User: The target is alkylmercury lyase from Dermacoccaceae.

Target sequence: MKCVLAVVPGCPHVGLAEKRFRSALEHAVAAAVDVEVIVIGDDAAAAERGFVGSPTFFIDGRDLFPAPGAVSAVACRMYRLADGRAAGVPDELELLDAVRAATTR

Starting binder: DDEEEELFRAVKADFERIVRRVRRNARSRRELRRGKRYLRRLAARYPEEYADFFRREYPDVFRD

Folding the sequences together gives this model.
Amino acid sequence: MKCVLAVVPGCPHVGLAEKRFRSALEHAVAAAVDVEVIVIGDDAAAAERGFVGSPTFFIDGRDLFPAPGAVSAVACRMYRLADGRAAGVPDELELLDAVRAATTR
Amino acid sequence: DDEEEELFRAVKADFERIVRRVRRNARSRRELRRGKRYLRRLAARYPEEYADFFRREYPDVFRD
Repeated sequence: MKCVLAVVPGCPHVGLAEKRFRSALEHAVAAAVDVEVIVIGDDAAAAERGFVGSPTFFIDGRDLFPAPGAVSAVACRMYRLADGRAAGVPDELELLDAVRAATTR
Repeated sequence: DDEEEELFRAVKADFERIVRRVRRNARSRRELRRGKRYLRRLAARYPEEYADFFRREYPDVFRD
């Protein structure tokens, strides 16, 4: 299982995103799983990975928050929280749910 | 709320940068239309209230 956190250069959310991703993996998976943090610096790299904005969470190359029809971009990503606010990182429960969906079944 | 406003400022800057690049780099009407289509698809991923800002700010991008 390959867990990747992809960000743009200078992403202000990288620390929080990594902390939440590691926490979600710890709760969902019995084995220790490493998180690789990569930086997407150009449009070609974004397209190659299906990177639709920073931060994006991949498990085995699949976006944990699928966005059908979305275009790749070296840009910020907006996540919609449960209370309707827009945010730069999913909240902890949303990320845990997404990790569980990706790592079970 | 300050965090959401900061996020939107970053998203606006990203969109403007890409608009400028599309306008600067398009060598033909076809390339310009393709760039505008890309921008419309990018904006469609934002919450509606934020997408509406871009429709007002860059009406030429969102025509037809």

Expert: All structures and effects on binding discussed here are computed predictions, not measurements.

User: With the starting binder as the template, what does P47G do?

Expert: P47G ranks about the same, so the template stays. The binder's loop proline rests against the target's M78 and R80, while glycine makes no steady contact. Binder V11 also leaves M78, but binder R45 gains packing on target V52, which may offset the losses.

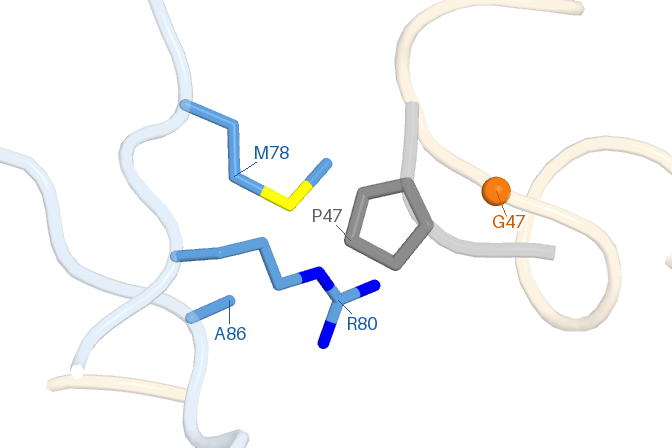
P47G near target M78, R80 and A86, with the old side chain gray, the new one orange and target residues blue. Here and below, any dashes link polar atoms that lie close in one sampled model; only those that persist from model to model count as bonds in the text.

User: What about I18L, in the binder's first helix?

Expert: I18L ranks far lower and is dropped. I18 has no steady hold on the target, yet with leucine the binder cannot be placed with confidence. Isoleucine branches closer to the backbone than leucine, so the swap may disturb the binder's own packing.

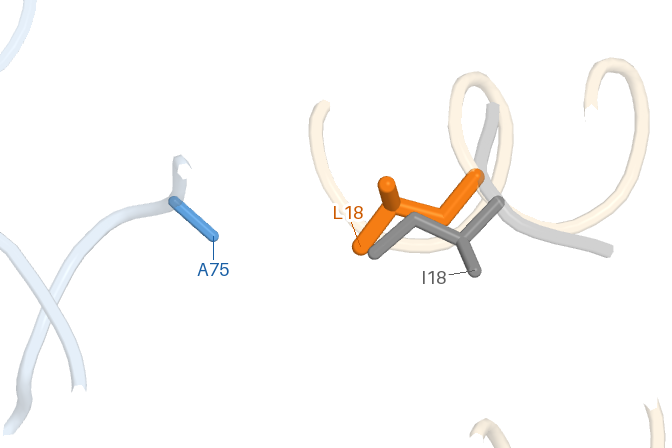
I18L beside target A75.

User: How does Y38Q fare in the second helix?

Expert: It is computed to be unfavorable and is not kept. The tyrosine lies against target V71 and hydrogen-bonds to the backbone of S72. Glutamine does neither and only grazes target D43. Binder R45 gains a backbone hydrogen bond to V52, but first-helix contacts with the target's M78, A86 and G88 are lost, suggesting that the ring helps seat the whole binder.

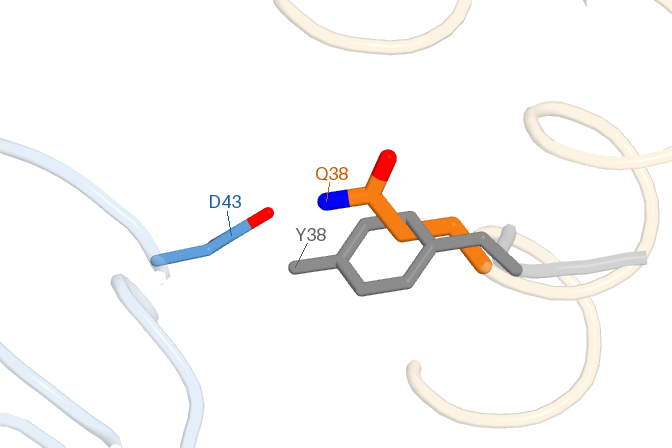
Y38Q near target D43, with the old binder overlaid on the new pose.

User: Suppose E6A and R45Q are made together.

Expert: This mutant ranks higher and becomes the template. Binder position 6 makes no steady target contact before or after. In the second helix, R45 packs on target A70 but sits near target R77, another positive charge. Glutamine keeps the packing, removes the like-charge pairing and hydrogen-bonds to the backbone of V71. That is a plausible source of the gain, though neither swap is tested alone.

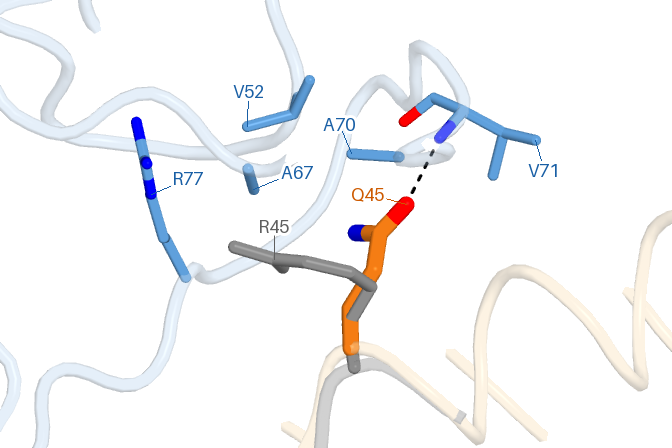
R45Q among target V52, A67, A70, V71 and R77.

User: What does I18L do on this template?

Expert: It is predicted to bind much more weakly, so I18 stays. Neither side chain makes a steady target contact, and binder Y50 loses its packing on target A86. The contacts offer little explanation for so large a drop.

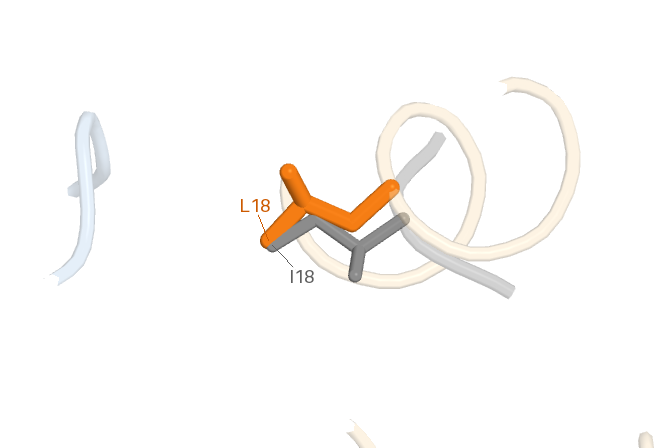
I18L, with no target residue close enough to draw.

User: And its neighbor, with R17I?

Expert: R17I ranks far worse and is discarded. The long arginine reaches from the first helix to hydrogen-bond with the backbone of target V74, which an isoleucine side chain cannot do. Binder Y46 gains a hydrogen bond to the backbone of target C76, while Y50 leaves A86. The exposed target loop appears to need a polar partner at position 17.

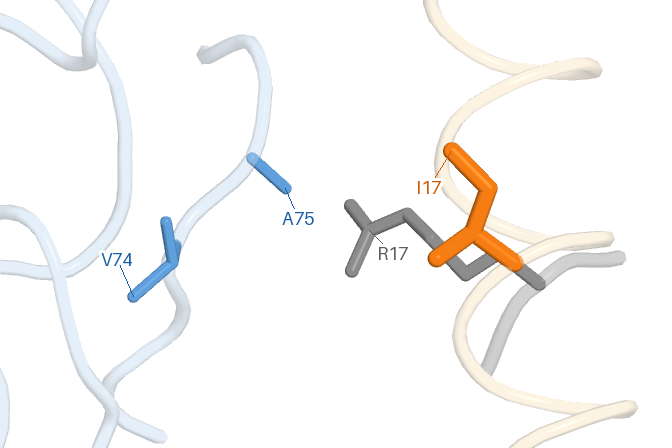
R17I beside target V74 and A75.

User: What happens with D14E?

Expert: The swap is computed to be highly unfavorable, and the template is unchanged. D14, in the first helix, packs on target A75 and hydrogen-bonds to the backbone of C76. With glutamate, no reliable binding pose emerges. Since the charge is the same, the extra carbon probably pushes the acid group out of a closely fitted position.

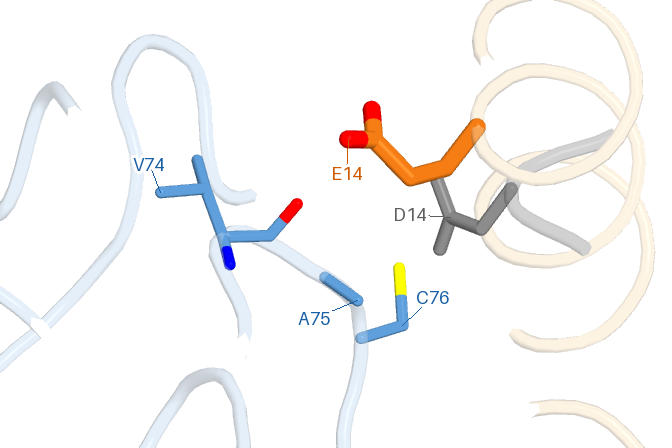
D14E next to target V74, A75 and C76.

User: How does Y38Q do alongside A6 and Q45?

Expert: Here it ranks much lower, and Y38 is retained. Glutamine merely brushes target V71 and gives up the hydrogen bond to S72. Although it can form hydrogen bonds, it lacks the broad, flat surface that tyrosine lays against the valine.

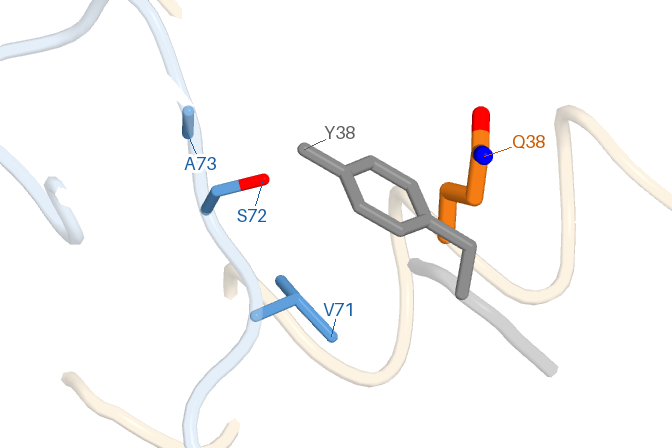
Y38Q beside target V71, S72 and A73.

User: What about D1Y, at the binder's N-terminus?

Expert: D1Y is predicted to bind far more weakly and is set aside. In this template D1 forms a salt bridge with target R85, whereas tyrosine finds no steady partner. Binder E4 and Y50 also lose packing on A86, and binder E49 loses its salt bridge to R80. The disturbance therefore spreads along the target's strands.

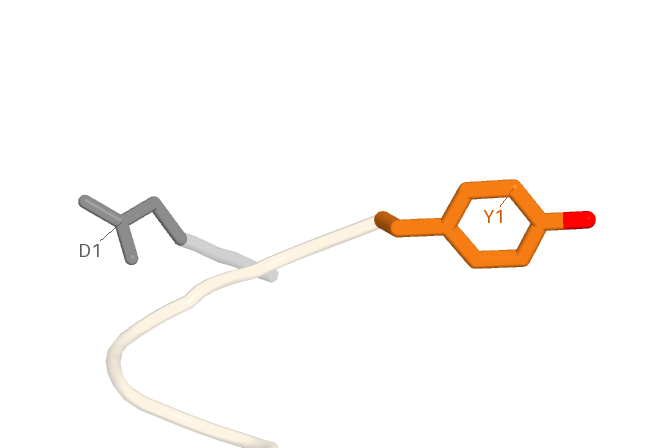
D1Y with the old binder overlaid on the new pose and no target residue near enough to draw.

User: What does Y50L do in the third helix?

Expert: Y50L ranks better and is the new template. Tyrosine touches both M78 and A86 of the target. Leucine keeps only M78, and binder F8 now packs on that methionine too. Binder P47 and E49 both let go of R80. The smaller side chain may allow a snugger hydrophobic cluster around M78, outweighing those losses.

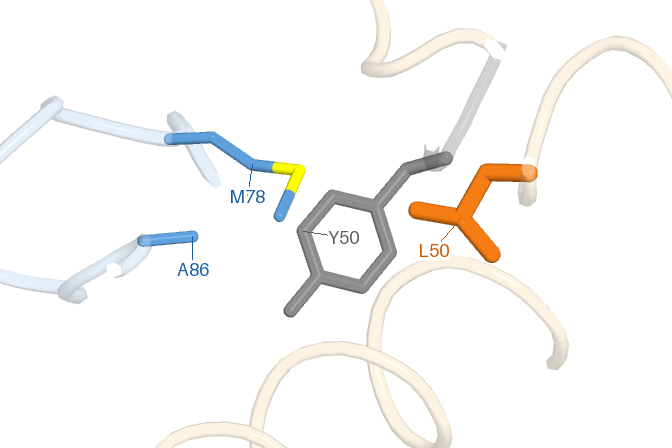
Y50L near target M78 and A86.

User: With L50 in place, how does I18L fare?

Expert: It ranks lower and is not adopted. Unlike isoleucine, leucine lightly touches target V74 and A75. Binder V11 and D14 gain packing on C76, and Y38 on A73, but D14 comes off A75 and Y38 loses its hydrogen bond to S72. The new packing seems a poor trade for the original fit along this loop.

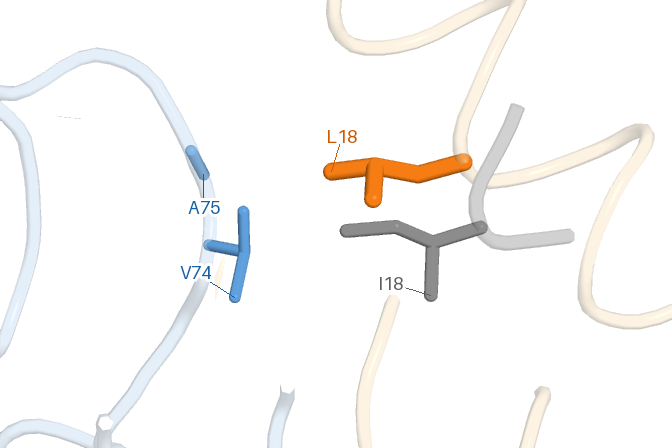
I18L beside target V74 and A75.

User: And V11I together with E48P?

Expert: The pair is computed to be about neutral, so neither is carried forward. In the first helix, I11 packs on target M78 just as valine does. Position 48, in the third helix, has no steady target contact either way. Binder F8, Y46 and L50 all lose M78, so the larger isoleucine may simply be taking their place.

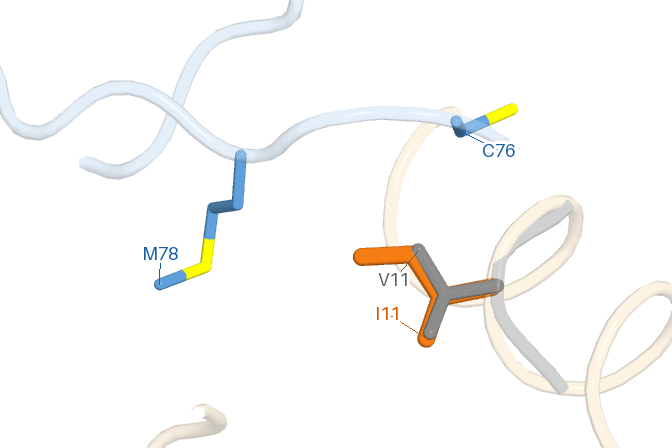
V11I near target C76 and M78.

User: What about Y38K?

Expert: This mutant ranks far worse, and tyrosine stays. Lysine preserves the tyrosine's V71 packing and S72 hydrogen bond, adds packing on target A73 and forms a salt bridge with target D43. These contacts do not explain the drop. Taken with Y38Q, it suggests that a flexible chain cannot stand in for the rigid ring.

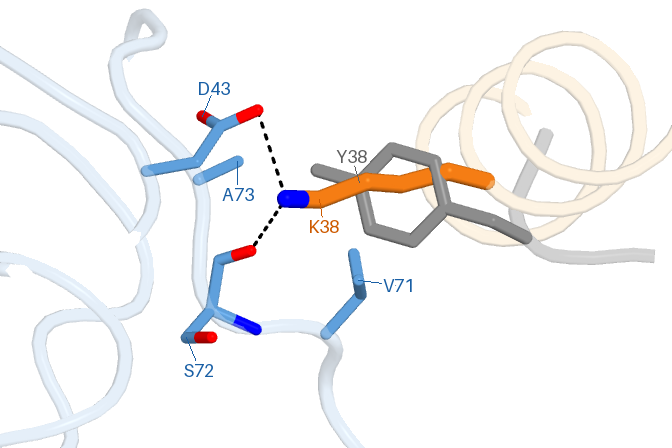
Y38K among target D43, V71, S72 and A73.

User: How does L7Y do in the first helix?

Expert: L7Y is computed to be strongly unfavorable and is dropped. Leucine nestles among the target's M78, A86, A87 and G88, while the tyrosine mutant has no dependable pose. The site probably has too little room for a long ring with a polar tip.

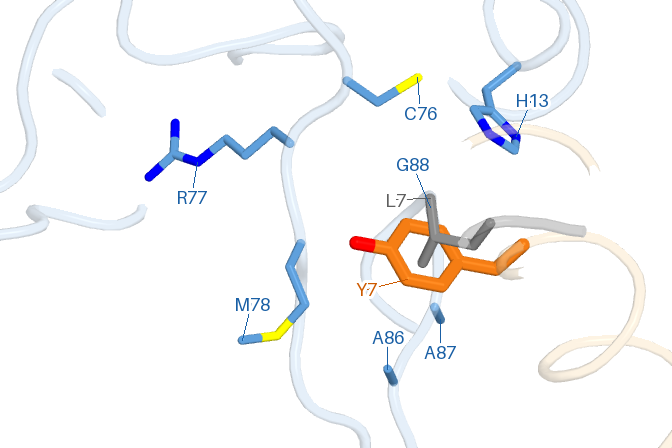
L7Y among target H13, C76, R77, M78, A86, A87 and G88.

User: What does P47G do on the current template?

Expert: It is predicted to bind more tightly and becomes the template, joining A6, Q45 and L50. Proline packs on target M78, glycine only skims R80, and binder V11 loses M78, so contacts do not account for the gain. A more flexible loop may help the helices settle. The same swap is neutral in the starting binder, so its value appears to depend on the surrounding sequence.

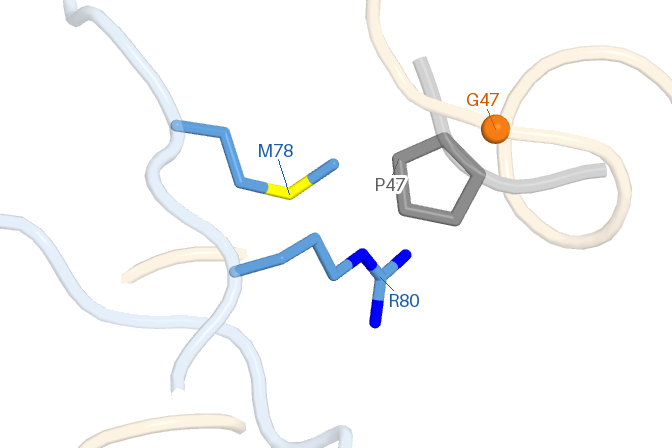
P47G near target M78 and R80.

User: And I18L with G47 present?

Expert: It ranks worse, leaving the template as it is. Leucine makes a faint contact with target A75 that isoleucine lacks, and binder Y46 gains a hydrogen bond to the backbone of C76. As these additions do not help, a structural role for I18 within the binder remains the likelier explanation.

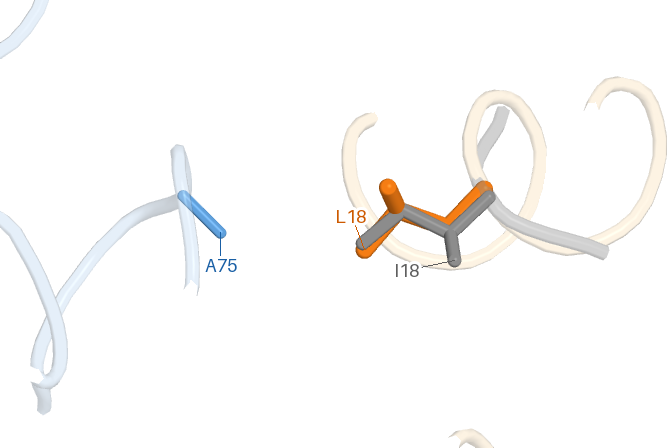
I18L next to target A75.

User: What does E48P do alone?

Expert: The ranking is essentially unchanged, and the swap is not kept. Neither glutamate nor proline steadily touches the target, though binder F8 picks up packing on A86. Proline is often tolerated at the start of a helix, which may be why it costs nothing here.

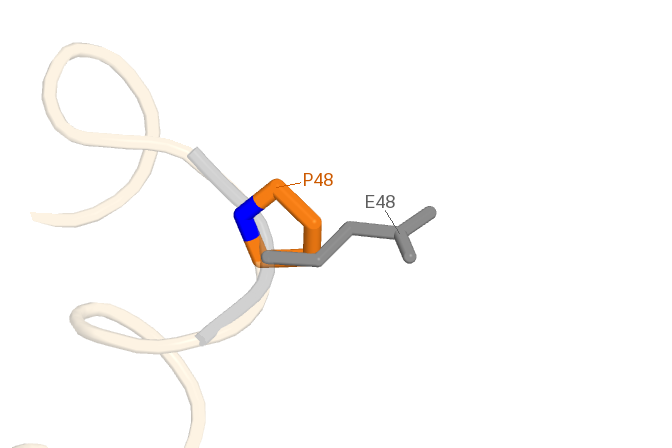
E48P, with no target residue close enough to draw.

User: How about Q45V?

Expert: Q45V ranks much lower, so glutamine remains. Valine loses both the packing on target A70 and the hydrogen bond to the backbone of V71, while binder F8 gains A86. Short and nonpolar, valine presumably cannot reach the loop, and its side chain has no way to hydrogen-bond.

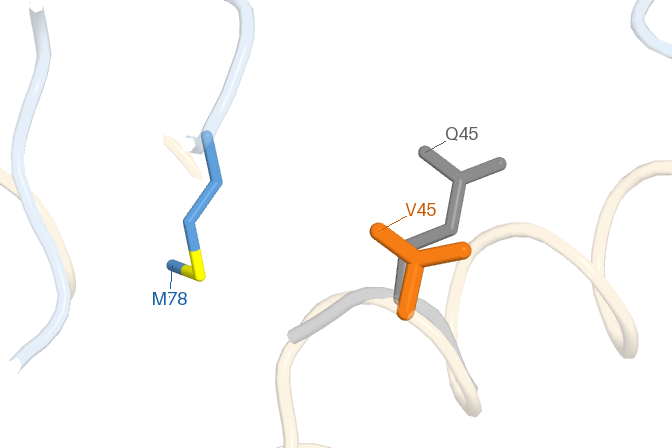
Q45V with target M78 drawn and the old binder overlaid on the new pose.

User: And D1S?

Expert: D1S ranks about level with the template and is not adopted. Serine gives up the salt bridge to target R85 and makes no other steady contact. That bridge thus looks dispensable, and the drop with D1Y more likely reflects the tyrosine itself, although the two swaps are made on different templates.

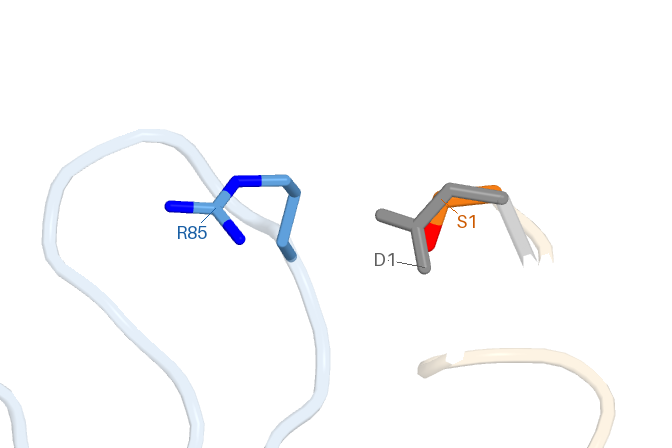
D1S near target R85.

User: Which design is best overall, and what does this target want from a binder?

Expert: The best carries E6A, R45Q, P47G and Y50L. It ranks far higher than the starting binder, and its interface is predicted with confidence.

Final sequence: DDEEEALFRAVKADFERIVRRVRRNARSRRELRRGKRYLRRLAAQYGEELADFFRREYPDVFRD

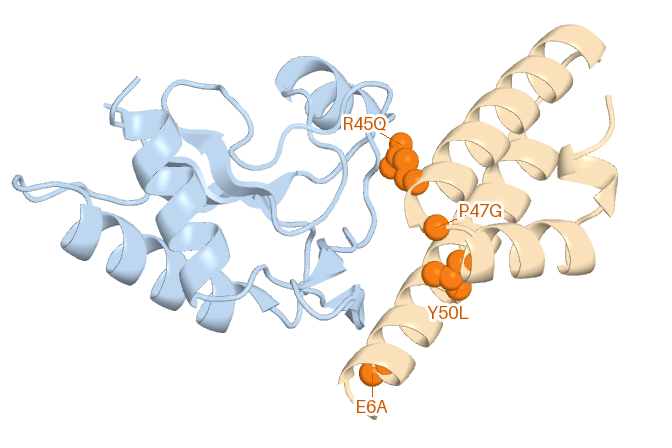
The final complex, with the target pale blue, the binder pale orange and side chains that differ from the start as orange spheres.

The predictions favor a binder that follows the target loop from A70 to C76 and hydrogen-bonds to its backbone. That calls for a short acid at binder position 14 facing C76, a long donor such as arginine at 17 facing V74, tyrosine at 38 for V71 and S72, and a neutral polar side chain such as glutamine at 45, near the target's positive R77. Binder R41 and L42 also cover V71, R21 pairs with target D43, and E4 hydrogen-bonds to the backbone of A86, though none of these is tested by a swap.

They also favor a compact hydrophobic cluster around target M78, made of binder L7, F8, Y46 and L50, with leucine preferred to tyrosine at both 7 and 50. Glycine suits position 47 in this setting, and isoleucine is preferred at 18 despite having no steady target contact.

The swaps to avoid, by these predictions, put tyrosine at 1 or 7, lengthen D14, place a branched nonpolar residue at 17 or 45, turn I18 into leucine, or trade the Y38 ring for a flexible chain. Added contacts or an extra salt bridge do not by themselves make a design rank higher.